Biochemist: The target is a bacterial restriction endonuclease of the Bsp6I family.

Target sequence: MNVSKVTKDRYTKIIDLYPVWKYLTNHIKNIYTRGVNFHESFSEIIVCYVNDYYLSSGNGSEDALTNDFKKVQIKATSNWNLDITSFGPKSEFDILEFARLDQTQDLLYLYKIPIDDLKMINVNSHNTFEKFQKDGKRPRLSIIKNYIEKYGIKHYAVVSLQTGDIIKSDIA

Starting minibinder, 74 residues: QHAAADADRRARYREEAEAELDELAEILGLPPEEAEWIRRRFFPNGADDELVEIAFEFLREAAEEVERAARRRQ

Predicted starting complex, target first:
């Protein structure tokens, strides 16, 4: 098991790379109408630093571990209004960390979703996340629409990608 | 002697990384001042930094997207 804590230096460095990604994705969009994917290292490093998770360095099923070794899956979207988030048909984890980028303000909003909540979310009108996985299918759904907006879920933290400042919320 | 060998490896890696950045900047159509701004951000601490490799991953992805888009227009 290759896991490690994210140092402040590593966190600071990934924050420093964000302006490069932002410039590049916008430069490409201006020419070709498609941007560059928001690289998973941004959300993985940032989420693990904020939560003091162990970050996995392998290609294993989990992206991170909590201090008490619960399995964490980390997903992100650079589209504030609508995501299409995909999961493995056999992936097993306890917590979904979902990072939602507001590119206008350069703020990354962090949401924490227990697996028990995720399992009950409808992927379509007939089947839940849990049903999709039990059938060996890959769930693809909007976490924004089907969970966050539907149930009024609040973020637990906001990270400034300009400064690296972390603002933790008093969550209801 | 280990220090000299390490310095040589770092210098060679940096030289190769800067050459790749020049190539990618040309493909991406980056203005010279923007390419220089990116270079200064990548290399203040040396070219063997893990985070520099992450940056090259998304630069290469961007270059591939530009090339795919150009082919779609033919």
């Amino acid at each position: 098991m290759n896991v490690s804590k994210v140092t402040k230096d590593r966190y600071t460095k990934i924050i420093d790379l964000y302006p490069v990604w932002k410039y590049l994705t916008n430069h490409i969009k201006n020419i070709y109408t498609r941007g560059v994917n928001f690289h998973e290292s941004f959300s993985e490093i940032i989420v693990c630093y904020v939560n003091d998770y162990y970050l996995s360095s392998g290609n294993g099923s989990e992206d991170a571990l909590t201090n008490d070794f619960k399995k964490v899956q980390i997903k992100a979207t650079s589209n504030w209004n609508l995501d299409i988030t995909s999961f493995g048909p056999k992936s097993e984890f306890d917590i979904l960390e979902f990072a939602r980028l507001d590119q206008t303000q350069d703020l990354l909003y962090l949401y924490k979703i227990p697996i028990d909540d995720l399992k009950m979310i409808n992927v379509n009108s007939h089947n839940t996340f849990e049903k999709f996985q039990k059938d060996g299918k890959r769930p693809r759904l909007s976490i924004i629409k089907n969970y966050i907006e539907k149930y009024g879920i609040k973020h637990y933290a906001v990270v400034s990608l300009q400064t690296g400042d972390i603002i933790k919320s008093d969550i209801a | 002697q280990h220090a000299a060998a390490d310095a040589d490896r770092r210098a060679r890696y940096r030289e190769e990384a800067e050459a790749e950045l020049d190539e990618l900047a040309e493909i991406l159509g980056l203005p010279p001042e923007e390419a220089e701004w990116i270079r200064r951000r990548f290399f203040p601490n040396g070219a063997d930094d893990e985070l520099v490799e992450i940056a090259f991953e998304f630069l290469r992805e961007a270059a591939e997207e530009v090339e795919r888009a150009a082919r779609r227009r033919q």

Where does it sit?

Structural biologist: On a largely helical face. The target's Leu17, Val20, Trp21, Leu24 and Phe42 form a hydrophobic center, with Arg10, Lys13 and Asp16 at one end and a loop carrying Tyr32, Arg34, Asn37 and His39 toward the other. Every structure and binding effect here is computed, not measured.

Biochemist: What about swapping the binder's Glu57 to Arg, in helix 3?

Structural biologist: Glu57 hydrogen-bonds to the target's His39. The swap is computed to be unfavorable. Arg merely rests against the histidine, probably because it cannot replace glutamate as a hydrogen-bond acceptor. The starting design remains the parent, the best so far.

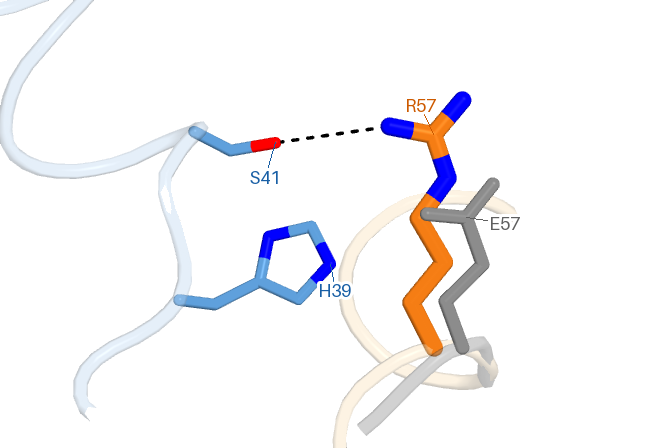
Glu57 to Arg near His39 and Ser41, with the old side chain gray, the new orange and target residues blue. Here and below, any dashes link polar atoms that lie close in one sampled model; only those that persist from model to model count as bonds in the text.

Biochemist: And Leu30 to Gln with Glu61 to Leu?

Structural biologist: Leu30, in a loop, lies against the target's Tyr23 and His27, while Glu61 hydrogen-bonds to its Asn37. By the model, this variant is far less likely to bind. It cannot be placed reliably, so either swap could be responsible.

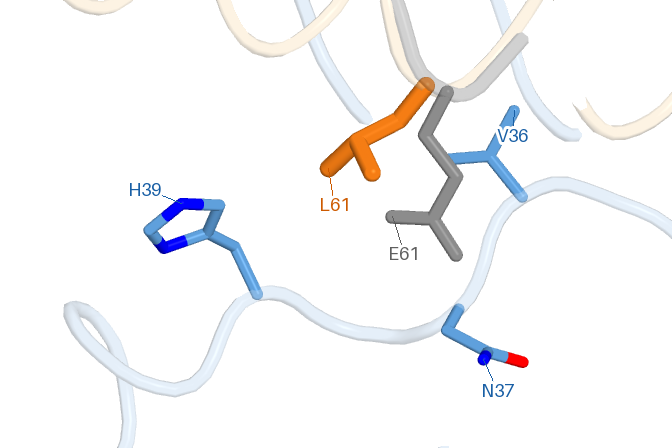
Glu61 to Leu near the target's Val36, Asn37 and His39.

Biochemist: Leu59 to Ala with Glu65 to Arg?

Structural biologist: Leu59 touches the target's Leu24, and Glu65 forms a salt bridge with its Arg34. The pair is predicted to be very damaging. Ala59 loses contact, and Arg65 hydrogen-bonds to the target's Gly35 backbone but sits near Arg34. Lost packing and charge repulsion may both contribute.

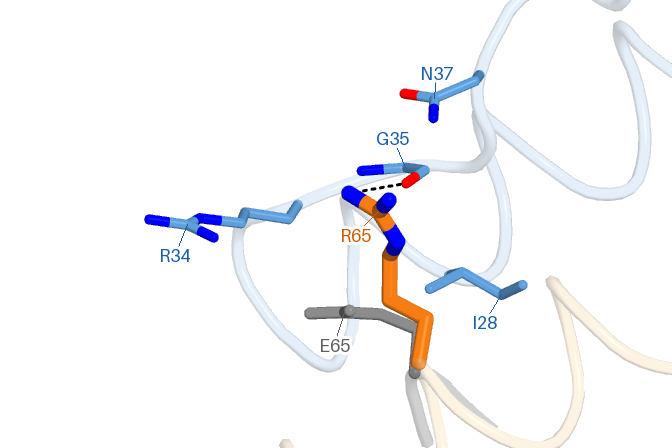
Glu65 to Arg near the target's Arg34 and Gly35.

Biochemist: What does Leu51 to Lys do?

Structural biologist: Leu51, early in helix 3, meets the target's Lys13, Ile14 and Leu17. The swap is predicted to be tolerated, without gain, so the parent stays. Lys gives up Ile14 but pairs with the target's Asp16, plausibly an even trade.

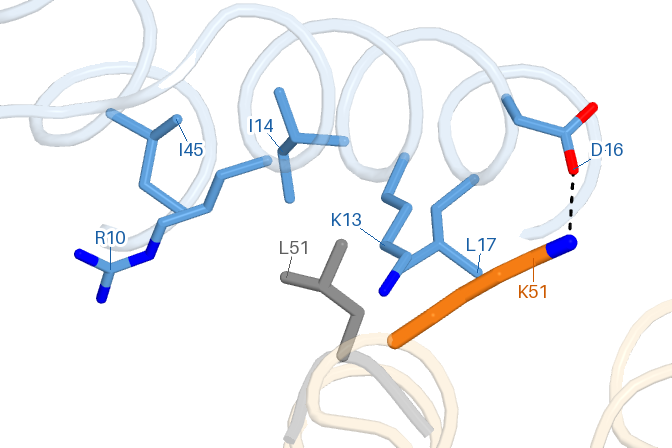
Leu51 to Lys near the target's Lys13, Ile14, Asp16 and Leu17.

Biochemist: Gly29 to Ser with Val66 to Tyr?

Structural biologist: Gly29 grazes the target's His27, and Val66 rests on its Tyr32. Predicted binding is essentially unchanged, and neither swap is kept. Ser29 remains peripheral, while Tyr66 contacts the target's His27 and Ile31 instead, apparently exchanging one patch for another.

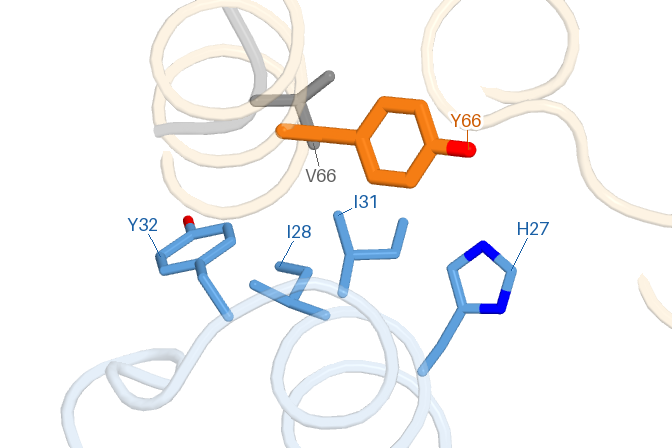
Val66 to Tyr near the target's His27, Ile31 and Tyr32.

Biochemist: How about Phe58 to Tyr with Arg73 to Ile?

Structural biologist: Phe58 nestles among the target's Val20, Trp21, Leu24, His39 and Phe42, and Arg73 leans on its Tyr32. This is computed to be strongly unfavorable, with no dependable placement. Burying a hydroxyl in the hydrophobic center could be costly, but Ile73 may share the blame.

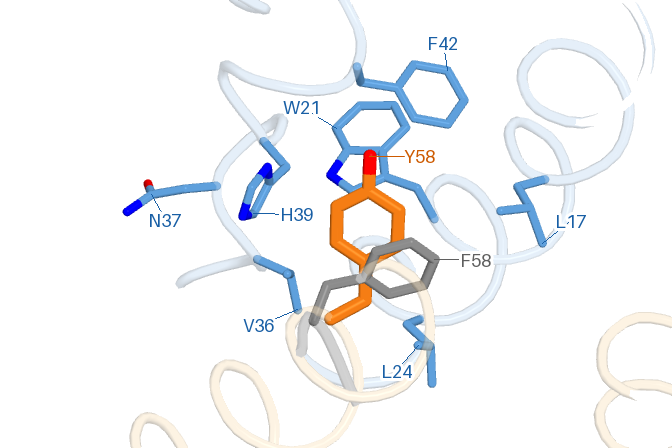
Phe58 to Tyr near the target's Trp21, Leu24, His39 and Phe42.

Biochemist: And Glu34 to Val with Phe58 to Ile?

Structural biologist: Glu34, in helix 2, touches the target's Tyr23, and Phe58 occupies that same center. Together the swaps are predicted to be advantageous, and this becomes the parent. Val34 keeps Tyr23, while Ile58 contacts the target's Leu17, Trp21, His39 and Phe42. Compact nonpolar side chains may fit these surfaces better, though neither swap can be credited alone.

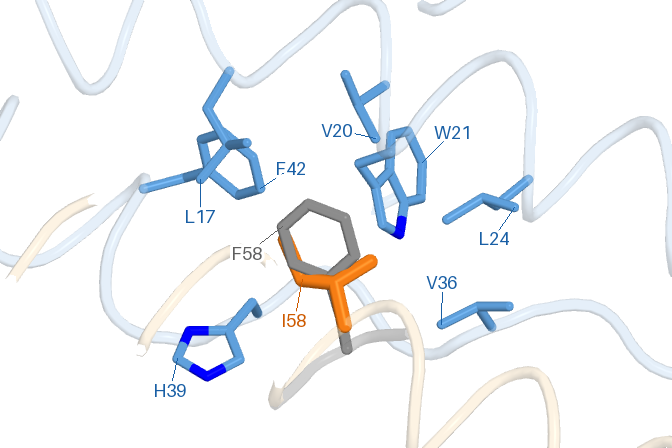
Phe58 to Ile near the target's Leu17, Trp21, His39 and Phe42.

Biochemist: From there, Glu50 to Val with Glu61 to Ile?

Structural biologist: Glu50 makes a salt bridge to the target's Arg10, and Glu61 touches its Val36 and hydrogen-bonds to Asn37. The variant is less likely to bind, by the model. Both replacements only skim the target, and neither can make those polar bonds, which may explain the decline.

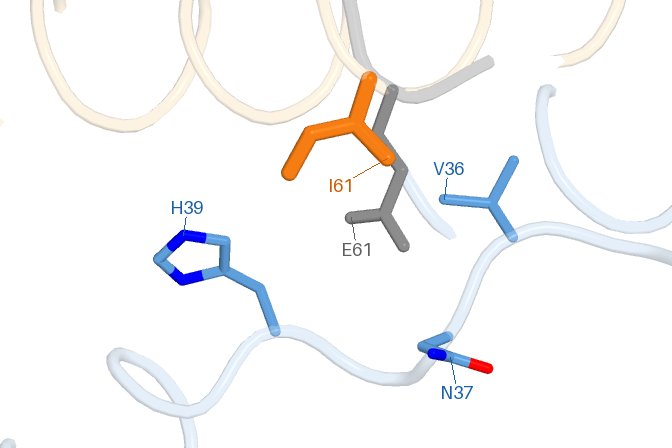
Glu61 to Ile near the target's Val36, Asn37 and His39.

Biochemist: Val66 to Trp with Ala69 to Leu?

Structural biologist: Both old residues lie on the target's Tyr32. The pair is computed to be neutral and is not adopted. Leu69 keeps that contact, and Trp66 spreads across the target's His27, Ile28, Ile31 and Tyr32. This edge seems to accept bulk without rewarding it.

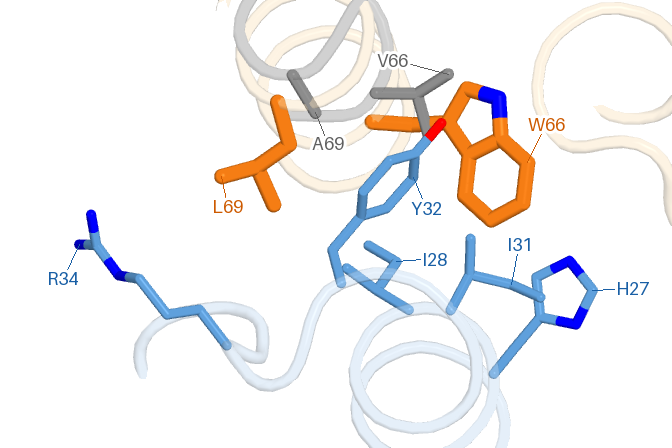
Val66 to Trp and Ala69 to Leu near the target's His27, Ile28, Ile31 and Tyr32.

Biochemist: What about Asp48 to Leu with Glu50 to Lys?

Structural biologist: Asp48, in the loop before helix 3, pairs with the target's Lys13, though near its Asp9, and Glu50 pairs with its Arg10. The prediction is severely damaging. Neither new residue holds a contact. Removing two acids and adding a base probably suits this positive patch poorly.

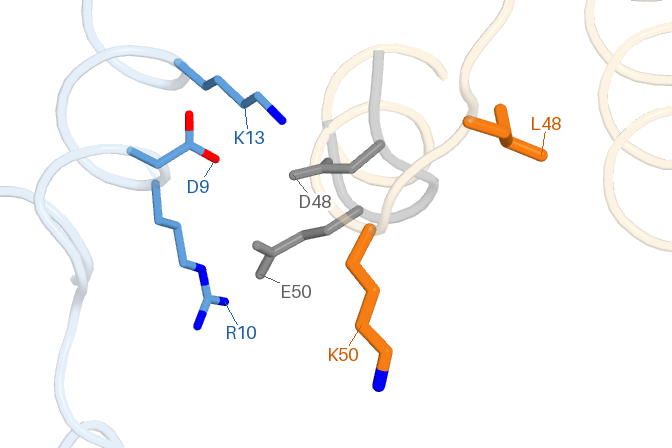
Asp48 to Leu and Glu50 to Lys near the target's Asp9, Arg10 and Lys13.

Biochemist: Trp37 to Val with Glu50 to Trp?

Structural biologist: Trp37, in helix 2, covers the target's Pro19 and Val20, and Glu50 has its bridge to Arg10. The swaps are predicted to be tolerated, leaving the parent in place. Val37 falls out of contact, but Trp50 lies against the target's Arg10, Lys13 and Ile45. That packing may offset the losses, so the bridge appears replaceable.

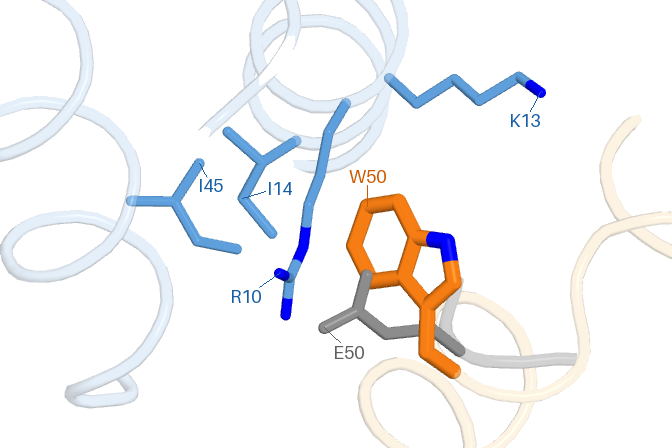
Glu50 to Trp near the target's Arg10, Lys13 and Ile45.

Biochemist: Leu51 to Ile with Val66 to Leu?

Structural biologist: Leu51 now touches the target's Lys13 and Leu17, and Val66 its Tyr32. By the model, binding is about as likely as before, so neither is kept. Ile51 trades Leu17 for the target's Ile14, and Leu66 adds its Ile28 and Ile31. Both positions seem permissive.

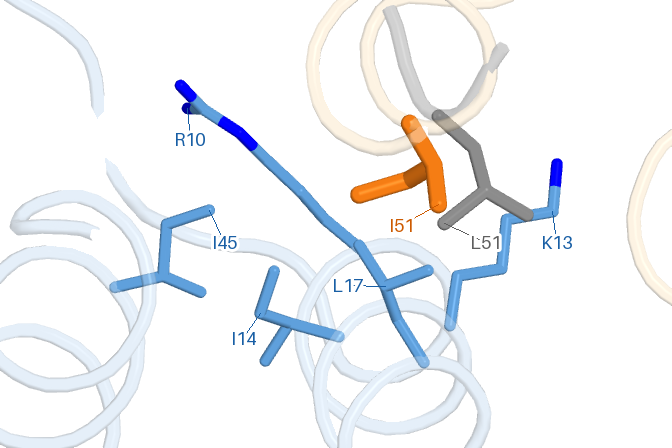
Leu51 to Ile near the target's Lys13, Ile14 and Leu17.

Biochemist: And Leu51 to Ser with Ala70 to Glu?

Structural biologist: Leu51 has those same partners, while Ala70, late in helix 3, makes no lasting contact. This variant is computed to be favorable and takes over as parent. Ser51 retains only the target's Lys13, and Glu70 touches and hydrogen-bonds to its Tyr32. The binder's Arg41 also gains a salt bridge to the target's Asp16, while the binder's Asp48 loses its bridge. The new bonds may help, but the swaps' effects cannot be separated.

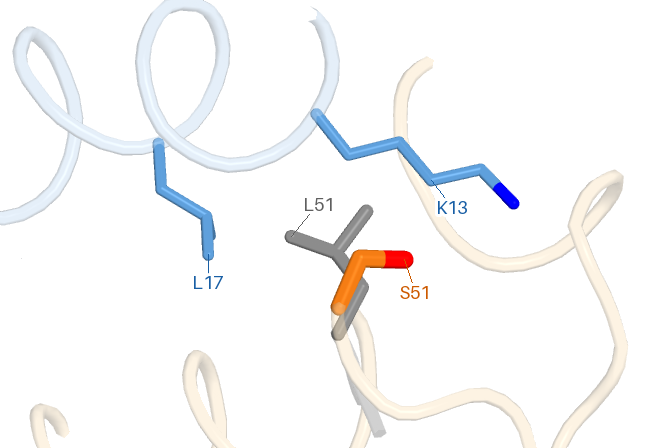
Leu51 to Ser near the target's Lys13 and Leu17.

Biochemist: What of Ala55 to Leu?

Structural biologist: Ala55, in helix 3, only brushes the target's Leu17. The swap makes binding more likely, by the model, and is carried forward. Leu55 reaches the target's Leu17 and Val20, probably filling hydrophobic space that alanine leaves empty.

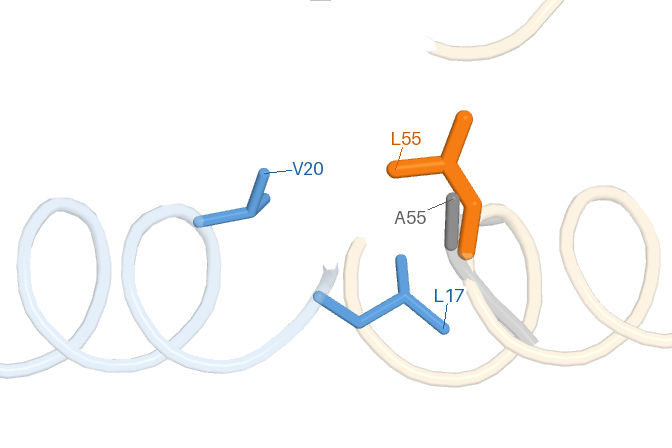
Ala55 to Leu near the target's Leu17 and Val20.

Biochemist: Leu28 to Val with Arg73 to Gln?

Structural biologist: Leu28, in helix 1, makes a backbone hydrogen bond to the target's His27. Arg73 touches the target's Tyr32 and bonds to its Ile31 backbone. The computed effect is negligible, and the parent stands. Val28 keeps its bond and adds the target's Ile28, while Gln73 retains only Tyr32, suggesting that the Ile31 bond is dispensable.

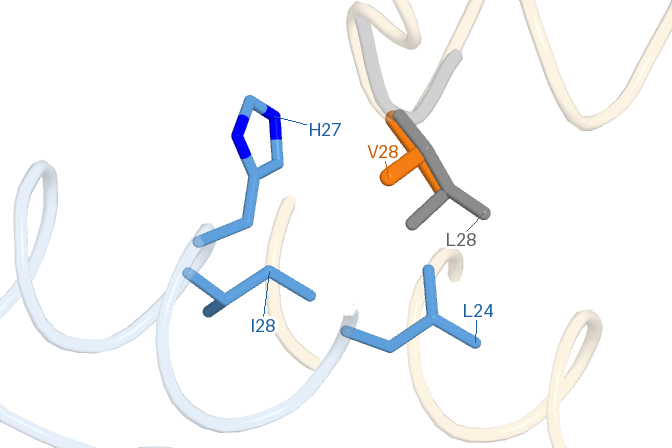
Leu28 to Val near the target's Leu24, His27 and Ile28.

Biochemist: Leu28 to Phe with Phe42 to Val?

Structural biologist: Leu28 has that bond to His27, and Phe42, in helix 2, covers the target's Asp16, Leu17 and Val20. The pair is predicted to be highly damaging. Phe28 loses the bond, and Val42 scarcely reaches Leu17. Uncovering the hydrophobic center is a plausible cause, though either swap could matter.

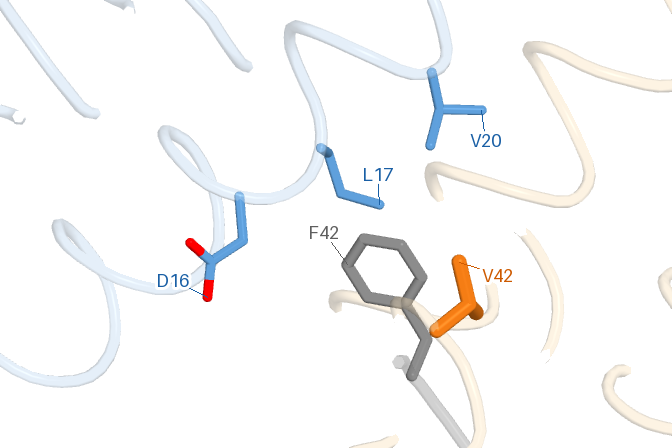
Phe42 to Val near the target's Asp16, Leu17 and Val20.

Biochemist: Which design comes out best?

Structural biologist: The one combining Glu34 to Val, Leu51 to Ser, Ala55 to Leu, Phe58 to Ile and Ala70 to Glu. By the model, it is far more likely to bind than the start, with a confidently predicted interface.

Final sequence: QHAAADADRRARYREEAEAELDELAEILGLPPEVAEWIRRRFFPNGADDESVEILFEILREAAEEVERAERRRQ

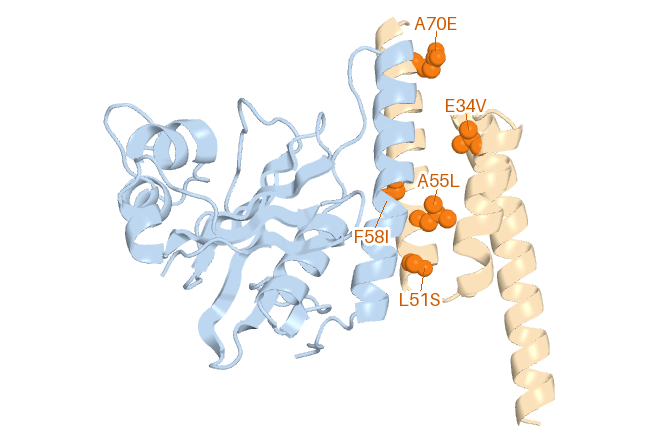
The final complex, with the target pale blue, the binder pale orange and changed side chains as orange spheres.

Biochemist: So what does this target want from a binder?

Structural biologist: The predictions favor nonpolar coverage of the target's Leu17, Val20, Trp21, Leu24 and Phe42, supplied by the binder's Phe42, Ile54, Leu55, Ile58 and Leu59, with Val34 against the target's Tyr23. Around that, they favor matched polar partners: the binder's Glu57 for His39, Arg41 for Asp16, Glu70 for Tyr32, and Asp49 and Glu50 for Lys13 and Arg10. Leu55 and Glu57 have the clearest support, since single swaps isolate them.

Binder positions 51 and 66 accept varied side chains, and extra bulk at 66 brings no predicted gain. Avoid Arg at 57. Evidence from paired swaps also cautions against positive charges facing the target's Arg10 or Arg34, small residues at binder positions 42 and 59, Tyr at 58, and nonpolar replacements for Glu61.